Q: The target is a DUF3870 domain-containing protein from Bacillota, possibly just one domain of it.

Target sequence: MDSSIPSDKIPISLYIIGEARTNADNAITRIYGSFYMAFEVDRKTELVRSFNCTHTLALTEEYLSRLFLGKKFSEIGSWLDPILLQSYGGSSRRAIVSAYHDALKRFRSLSEYESKGT

Starting minibinder: SDDDDDEPGNYELVMRMKKGDEPVIAALDLRNRSKRQVRAVKRFFARAARKHGYEDIEIAIVKVSQ

Here is the predicted structure of the unmutated complex.
Amino acid sequence: MDSSIPSDKIPISLYIIGEARTNADNAITRIYGSFYMAFEVDRKTELVRSFNCTHTLALTEEYLSRLFLGKKFSEIGSWLDPILLQSYGGSSRRAIVSAYHDALKRFRSLSEYESKGT
Amino acid sequence: SDDDDDEPGNYELVMRMKKGDEPVIAALDLRNRSKRQVRAVKRFFARAARKHGYEDIEIAIVKVSQ
Repeated sequence: MDSSIPSDKIPISLYIIGEARTNADNAITRIYGSFYMAFEVDRKTELVRSFNCTHTLALTEEYLSRLFLGKKFSEIGSWLDPILLQSYGGSSRRAIVSAYHDALKRFRSLSEYESKGT
Repeated sequence: SDDDDDEPGNYELVMRMKKGDEPVIAALDLRNRSKRQVRAVKRFFARAARKHGYEDIEIAIVKVSQ
């Protein structure tokens, strides 16, 4: 009998997209219509393994990646807004926070549904 | 040409890809978007997926009647 490894020993990473509206005069809005963030999240540990966002500057995506990578996805909301207020000088702070919470809603729905669905 | 690219419409984007042996499917509703914006979103997600090691990336766009 297998005593150490369950039948799903390599769990599927969750691929989650969060969306937020941006101001109509923002370049992201003009190009994409919304601000998007994509997260690859480990199902067991909840650690963020990969991150992307729509951006006009590569440095913005790199900076945000450093904030998110390796963090427990469900816990990021406890510190994200304060850190961005202190350290992020871009105009997209609200969009970043909003897109994260949109993604978190989807993460929680996926986790809850799979628990209930058998 | 460039006149239809700015007309707003509603679209669905469905992305299918894999990482290793694990399939991934994601979908987005693209409401009130121009064709130009839809193409930009498609390019962004395709490029982002390739950067992070996803393979066999197929992204379909379907116009939605609403």

All structures and outcomes here are computational predictions, not laboratory measurements.

How does the binder fare with E22K, A26R and L28F?

A: Predicted binding is weaker, so the start remains the working design. On the binder's second strand, Lys22 reaches target Lys9 and Pro11, while Arg26 trades packing on target Tyr15 for a backbone hydrogen bond. Phe28 keeps target Ile17 but loses Tyr36. Binder Val24 also leaves target Tyr15, so poorer coverage of that ring may contribute.

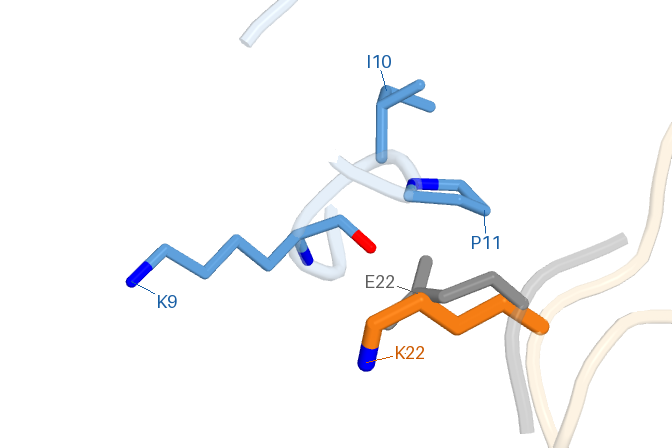
E22K near target Lys9, Ile10 and Pro11, with the old side chain gray, the new one orange and target residues blue. Only one of the repeated predictions is pictured each time, with dashes for its possible hydrogen bonds; some don't hold up in repeat predictions, and the text doesn't count them.

Q: What about L28F, A40P and H52F?

A: This mutant is predicted to strengthen binding and becomes the working design. In the binder's second helix, His52 met target Ser50, Phe51 and Asn52. Phe52 gives up its hydrogen bonds but also covers target Tyr15, Ala38, Phe39 and Glu40, a broad patch that plausibly suits a nonpolar ring. Phe28 packs against target Tyr15 and Ile17, and Pro40 keeps alanine's contacts with target Ile31 and Tyr32. No mutation can take sole credit.

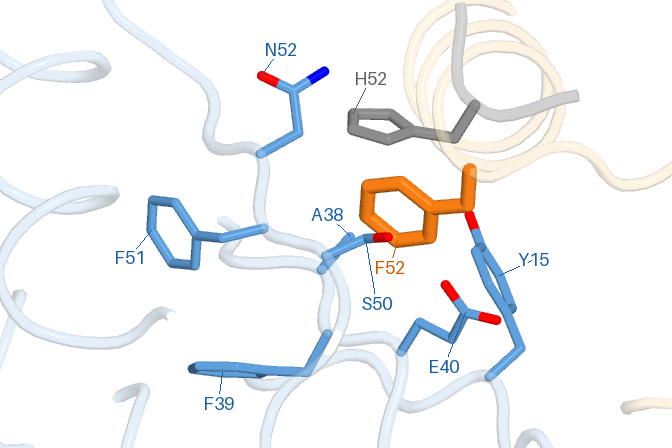
H52F among target Tyr15, Ala38, Phe39, Glu40, Ser50, Phe51 and Asn52.

Q: And M15Q, A27G and R33V?

A: Predicted affinity is about the same, and the working design stays. Binder Gln15 still lies against target Tyr15 and adds a hydrogen bond, while position 27 makes no lasting contact. Val33 loses arginine's salt bridge to target Glu19 and its hydrogen bonds, but also its proximity to the like-charged target Arg21. Those effects may offset each other.

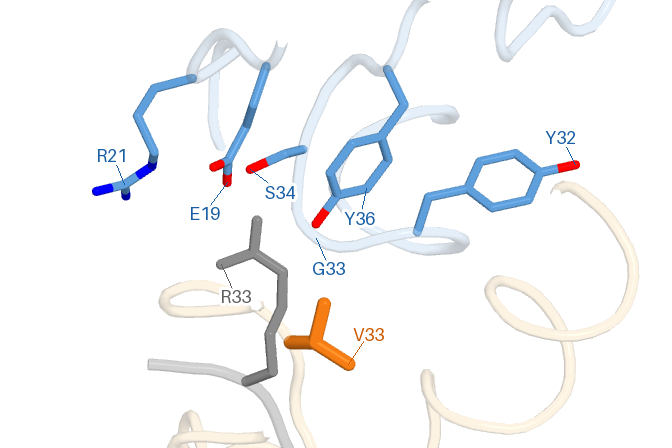
R33V near target Glu19, Arg21, Tyr32, Ser34 and Tyr36.

Q: What do I25V, A27I and F45Y do?

A: They bring a large predicted loss and are dropped. Binder positions 25 and 27 stay off the target, and Tyr45 in the second helix keeps phenylalanine's packing on target Ile17 and Tyr36. Binder Arg33 loses hydrogen bonds to target Tyr32 and Tyr36, but the mutated residues' own contacts do not explain the drop.

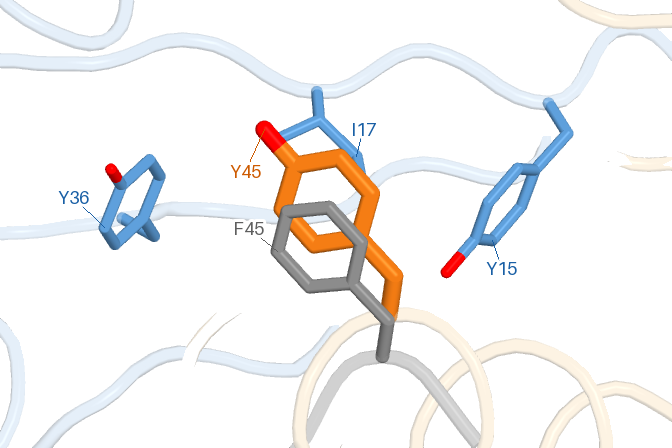
F45Y beside target Tyr15, Ile17 and Tyr36.

Q: How do N32Q, F45E and Y54F compare?

A: The mutant scores far below the working design, with no reliable placement on the target. Glu45 would put a charge where binder Phe45 lay against target Ile17 and Tyr36, and burying a charge is usually costly. Phe54, in a loop, lacks the hydroxyl for hydrogen bonding to target Ser13's backbone. Binder Asn32 had no lasting contact to lose.

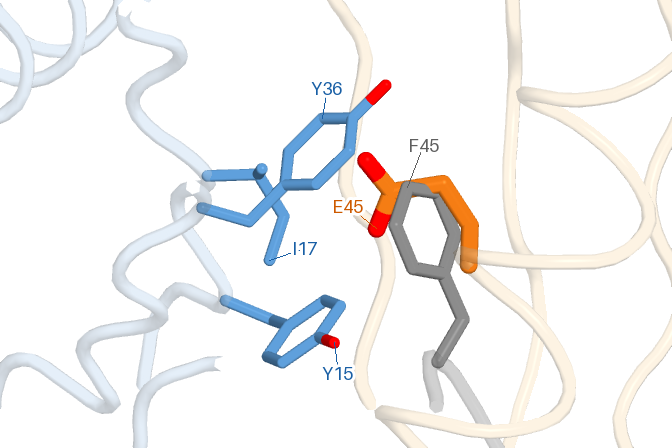
F45E with target Tyr15, Ile17 and Tyr36.

Q: What happens with A26H, A49M and F52H?

A: Predicted binding is much weaker, and the docking is uncertain. Binder Ala49 sat against target Tyr15, where methionine may not fit, and His26 adds bulk on the second strand. His52 returns a more polar ring to the patch Phe52 covered. The starting design docked with that histidine, so the reversion is unlikely to be the whole explanation.

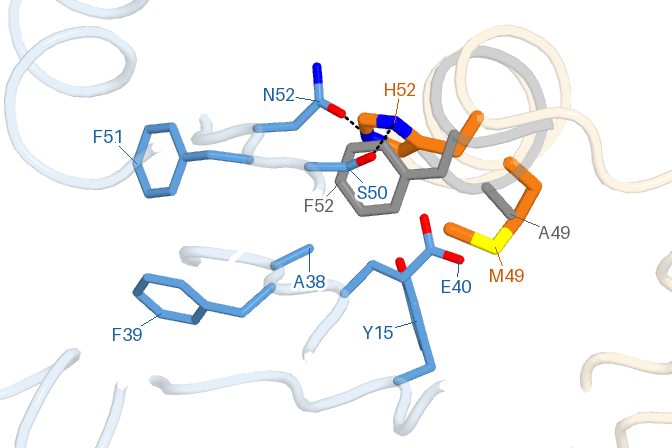
F52H and A49M with target Tyr15, Ala38, Phe39 and Ser50 to Asn52.

Q: And I25T, F45I and F52T?

A: These are predicted to weaken binding sharply. Two rings in the binder's second helix become smaller, branched side chains. Ile45 keeps only target Ile17. Thr52 touches target Glu40 and Ser50 and hydrogen-bonds to Asn52, but leaves Tyr15, Ala38, Phe39 and Phe51. With Thr25 off the interface, lost packing is the likely cost.

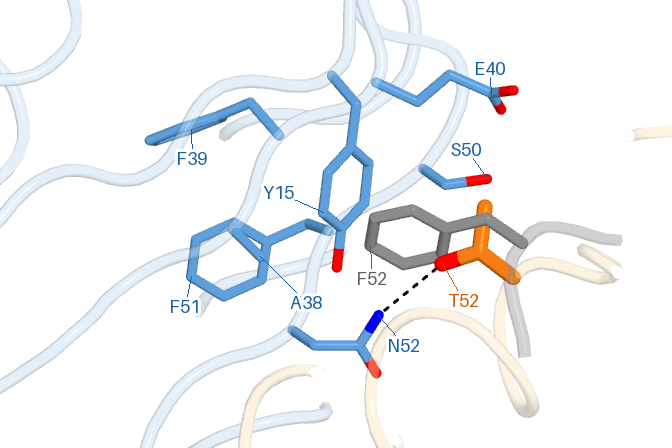
F52T with target Tyr15, Ala38, Phe39, Glu40 and Ser50 to Asn52.

Q: What about M17I, R33E and F44L?

A: Predicted affinity is far lower, and no trustworthy complex emerges. Binder Phe44 spanned target Tyr36, Ala38 and Asn52 to Thr54, a surface leucine may underfill. Glu33 would turn the salt bridge with target Glu19 into repulsion. On the first strand, Ile17 replaces a flexible methionine that rested on target Tyr15. Any of these could contribute.

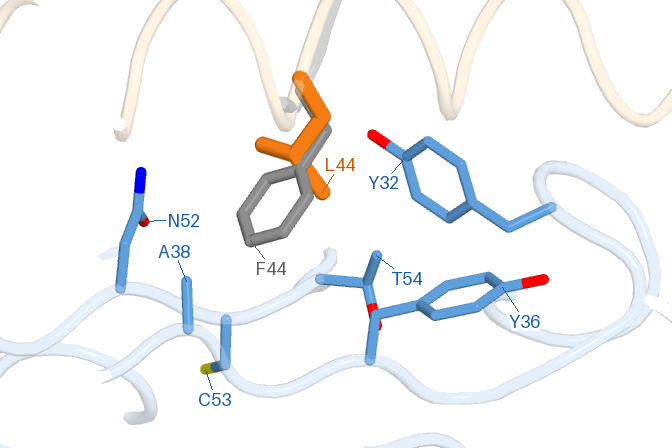
F44L with target Tyr32, Tyr36, Ala38 and Asn52 to Thr54.

Q: How do M17Q, E22F and F45Y fare?

A: A large predicted loss follows, without a dependable binding position. Gln17 makes a binder contact with target Tyr15 more polar, and Phe22 replaces a glutamate that hydrogen-bonded to target Ile12's backbone. Both mutants with Tyr45 have now scored poorly, hinting that a hydroxyl is unwelcome near target Ile17 and Tyr36, though each had other mutations.

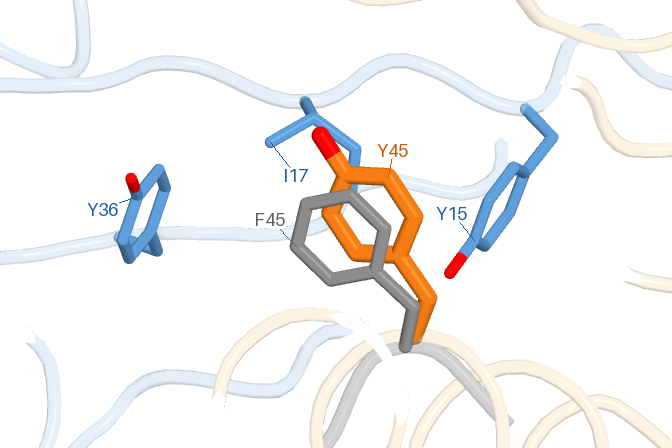
F45Y with target Tyr15, Ile17 and Tyr36.

Q: What comes of R33Y, Q37V and F44V?

A: Predicted binding is much weaker, with the binder's placement unresolved. Val37 cannot make the side-chain hydrogen bond that glutamine offered target Thr29's backbone, and Val44 is far smaller than the ring it replaces. Tyr33 cannot pair ionically with target Glu19, but an earlier mutant tolerated losing that bridge, which points toward tyrosine's bulk or the helix mutations.

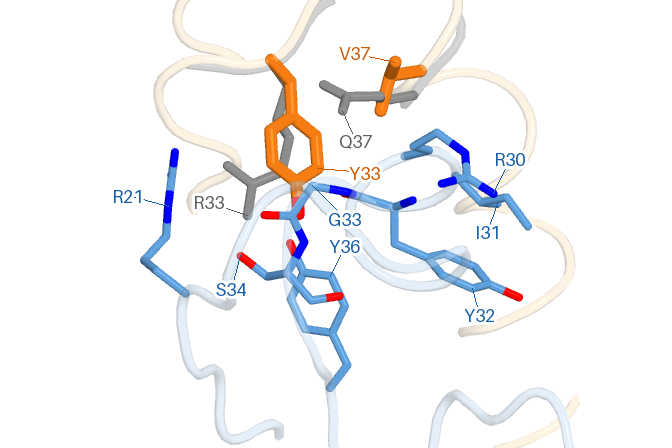
R33Y and Q37V, overlaid on the earlier pose, near target Arg21, Ile31, Tyr32 and Tyr36.

Q: And A27V, R31I and F52M?

A: This mutant falls far below the working design in predicted affinity. Binder Val27 stays off the target and Ile31 only grazes target Arg21. Met52 keeps all of phenylalanine's partners except target Glu40, while binder Gln37 loses its hydrogen bond to target Thr29. A flexible chain may fill the patch less well than a ring, but the contacts explain little of so large a drop.

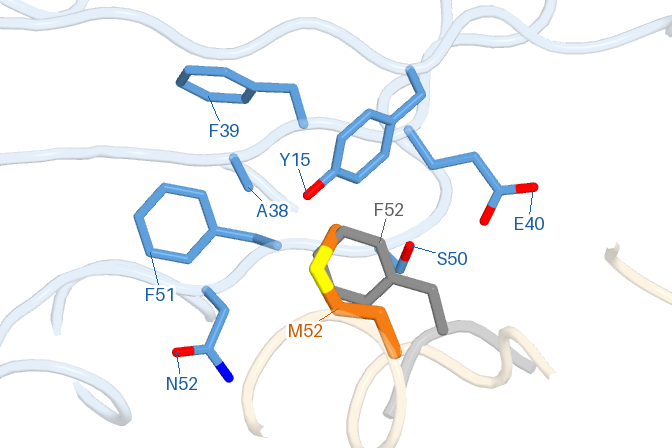
F52M among target Tyr15, Ala38, Phe39, Glu40 and Ser50 to Asn52.

Q: What do E22Q, L30N and N32M do?

A: They are predicted to weaken binding greatly. All lie on the binder's second strand. Gln22 loses glutamate's packing on target Pro11 and its hydrogen bond to Ile12, Asn30 only brushes target Glu19 and Tyr36, and Met32 makes no lasting contact. Binder Arg33 and Gln37 also lose hydrogen bonds, so these peripheral mutations may unsettle their neighbors.

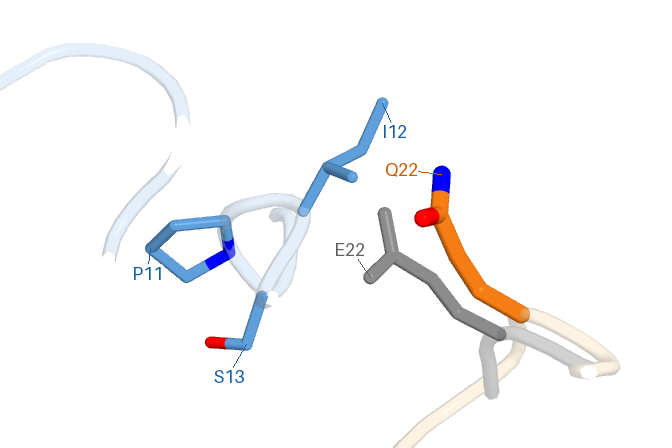
E22Q near target Pro11, Ile12 and Ser13.

Q: What about K19A, F44Y and K51Y?

A: Predicted affinity is much lower. Two salt bridges vanish: binder Lys19 with target Glu40, and binder Lys51 with target Glu61. Ala19 and Tyr51 hardly reach the target. Tyr44 keeps most of its packing and adds hydrogen bonds to target Asn52 and Cys53, so the missing charge pairs are plausible causes, though the hydroxyl is not cleared.

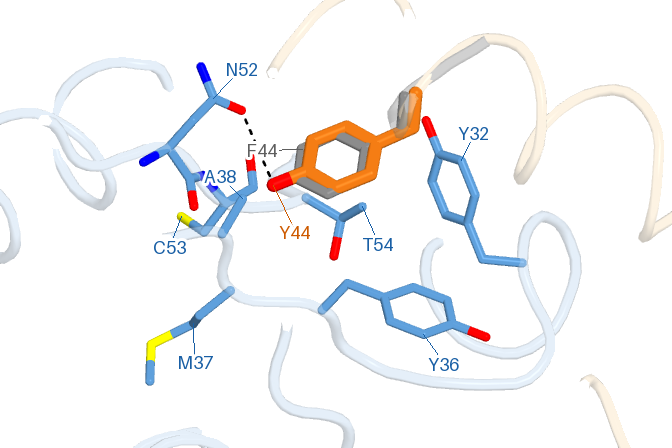
F44Y among target Tyr32, Tyr36, Ala38 and Asn52 to Thr54.

Q: How do A26V, L30A and R33H compare?

A: Predicted binding is stronger, making this the working design. Binder Val26 reaches target Tyr15, which alanine no longer did. His33 keeps hydrogen bonds to target Tyr32's backbone and Tyr36, giving up the Glu19 salt bridge but escaping repulsion from Arg21. Ala30, like leucine, only skims target Tyr36. Binder Phe28 leaves target Tyr15 and gains Glu19, Tyr36 and Arg106, perhaps because its smaller neighbors make room. The gain belongs to the set.

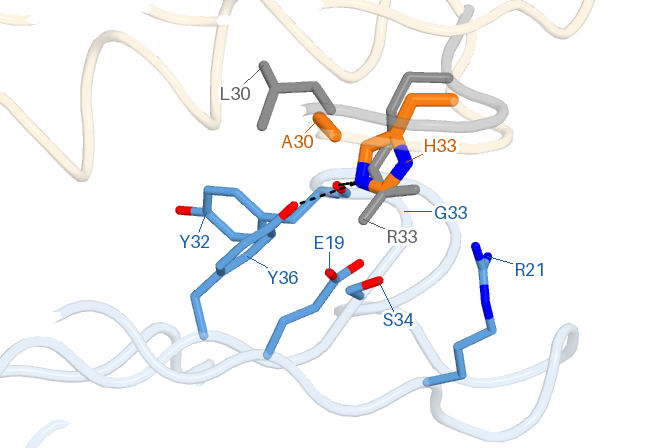
R33H and L30A near target Glu19, Arg21, Tyr32, Gly33 and Tyr36.

Q: What happens with K19H, E22A and F52Y?

A: The result is a large predicted loss, with no convincing docked structure. Binder His19 is shorter than lysine and mostly uncharged, a poor substitute in the salt bridge to target Glu40. Tyr52 adds a hydroxyl that the surrounding patch may not accommodate. Binder Glu22 had only grazed target Lys9, making its removal a less obvious cause.

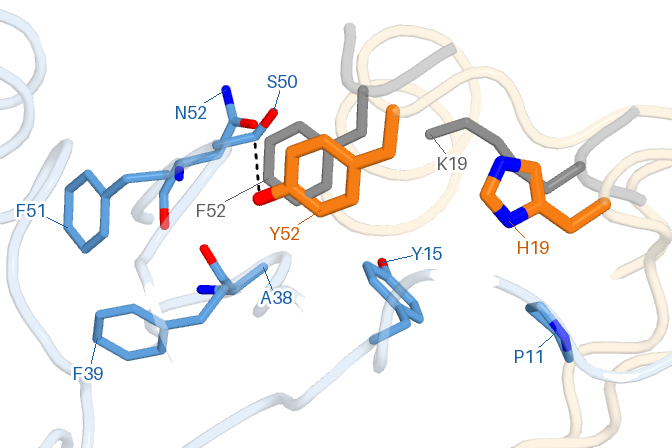
F52Y and K19H with target Pro11, Tyr15, Ala38, Phe39 and Ser50 to Asn52.

Q: And Q37S, R47S and F52M?

A: Predicted binding is far weaker. All three sit in the binder's second helix. Ser37 loses glutamine's hydrogen bond to target Thr29 and its packing on Ile31 to Gly33, probably because it is too short. Met52 misses target Phe39 and Glu40, while Ser47 gives up only glancing contacts. Methionine at 52 again accompanies a loss, though never in isolation.

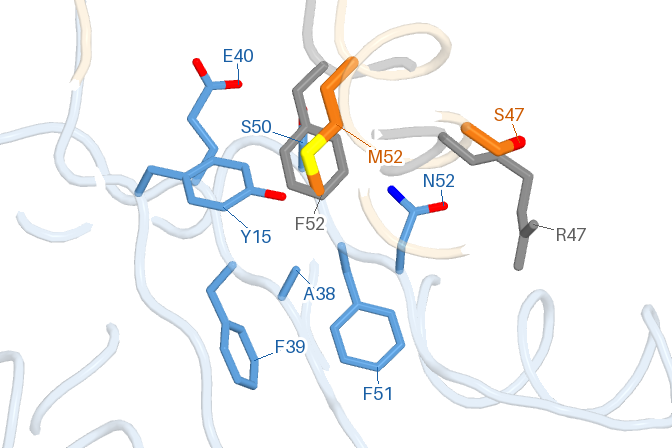
F52M and R47S with target Tyr15, Ala38, Phe39, Glu40 and Ser50 to Asn52.

Q: What do N32I, R47T and F52W bring?

A: The mutant scores well below the working design. Binder Ile32 and Thr47 make little or no contact. Trp52 keeps every partner of phenylalanine and adds a hydrogen bond to target Asn52, yet binder His33 loses its bonds to target Tyr32 and Tyr36. The larger ring may shift the fit, or Ile32 may disturb its neighbor.

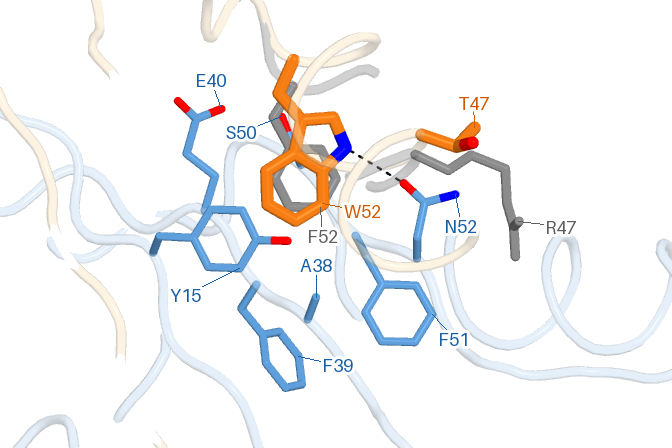
F52W and R47T with target Tyr15, Ala38, Phe39, Glu40 and Ser50 to Asn52.

Q: How about M15I, A30P and P40A?

A: Predicted affinity is essentially unchanged, so the working design stands. Binder Ile15 loosens contact with target Tyr15, while binder Phe45 gains packing there. Pro30 skims target Tyr36 as alanine did. Ala40 meets target Ile31 and Tyr32 just as proline did, suggesting that either small side chain serves.

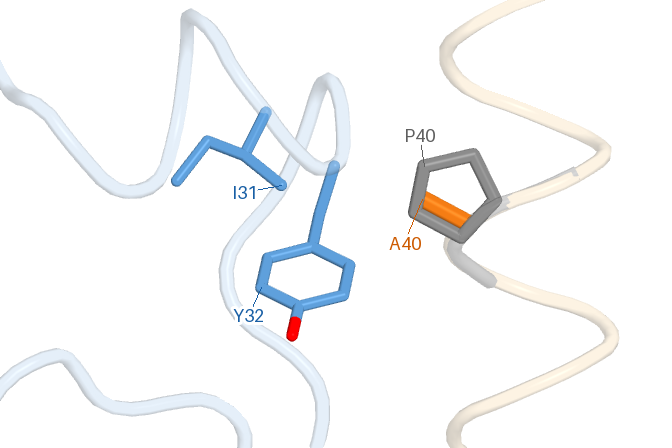
P40A beside target Ile31 and Tyr32.

Q: And F28R, A30K and V41P?

A: These are predicted to weaken binding substantially, and the binder shifts on the target. Arg28 loses all of phenylalanine's packing on target Ile17, Glu19, Tyr36 and Arg106. Lys30 just reaches target Arg106, which may repel both new positive charges. Pro41 loses target Tyr32 and could distort the binder's second helix.

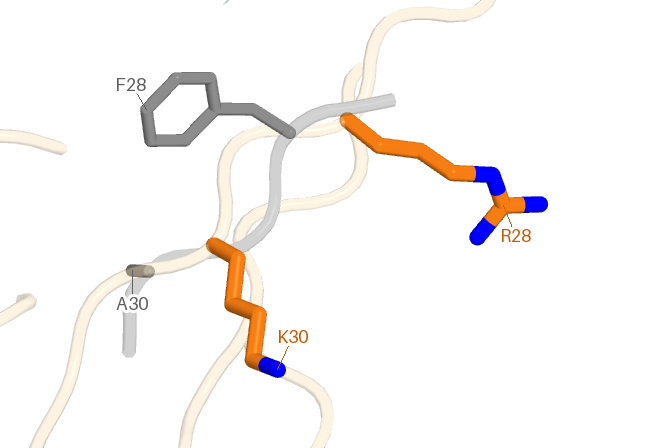
F28R and A30K, with the old binder overlaid on the new pose and no target residue close enough to draw.

Q: Which design is best overall?

A: The one carrying L28F, A40P and H52F plus A26V, L30A and R33H. Its predicted binding is far stronger than the start's, and its interface is modelled with confidence.

Final sequence: SDDDDDEPGNYELVMRMKKGDEPVIVAFDARNHSKRQVRPVKRFFARAARKFGYEDIEIAIVKVSQ

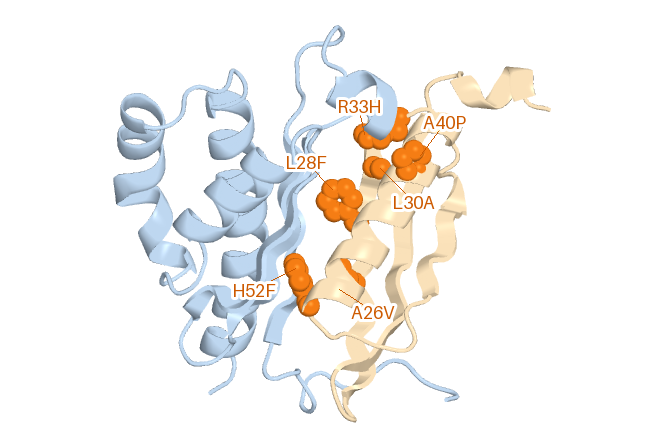
The final complex, with the target pale blue, the binder pale orange and side chains that differ from the start as orange spheres.

Q: What does this target want from a binder?

A: The predictions favor broad nonpolar packing, although mutations always came in groups, so individual preferences are inferences. Phenylalanines carry the interface: binder Phe28 and Phe45 over target Ile17 and Tyr36, Phe44 between target Tyr36 and Thr54, and Phe52 across target Tyr15, Ala38 to Glu40 and Ser50 to Asn52. Binder Met15, Met17, Val26, Ala49 and Tyr54 add cover on target Tyr15, while small residues at 40 and 41 meet target Tyr32.

Around this core, the predictions favor binder Lys19 and Lys51 opposite target Glu40 and Glu61, Gln37 reaching target Thr29's backbone, and a compact hydrogen-bonding residue such as His33 near target Arg21. Binder positions 15, 30 and 40 allow some variation.

They disfavor shrinking, enlarging or hydroxylating the helix's phenylalanines, putting charges at 28 or 45, and placing proline at 41. Extra hydrogen bonds did not rescue the mutants at 44 or 52, and even positions with little target contact cannot be assumed free to change.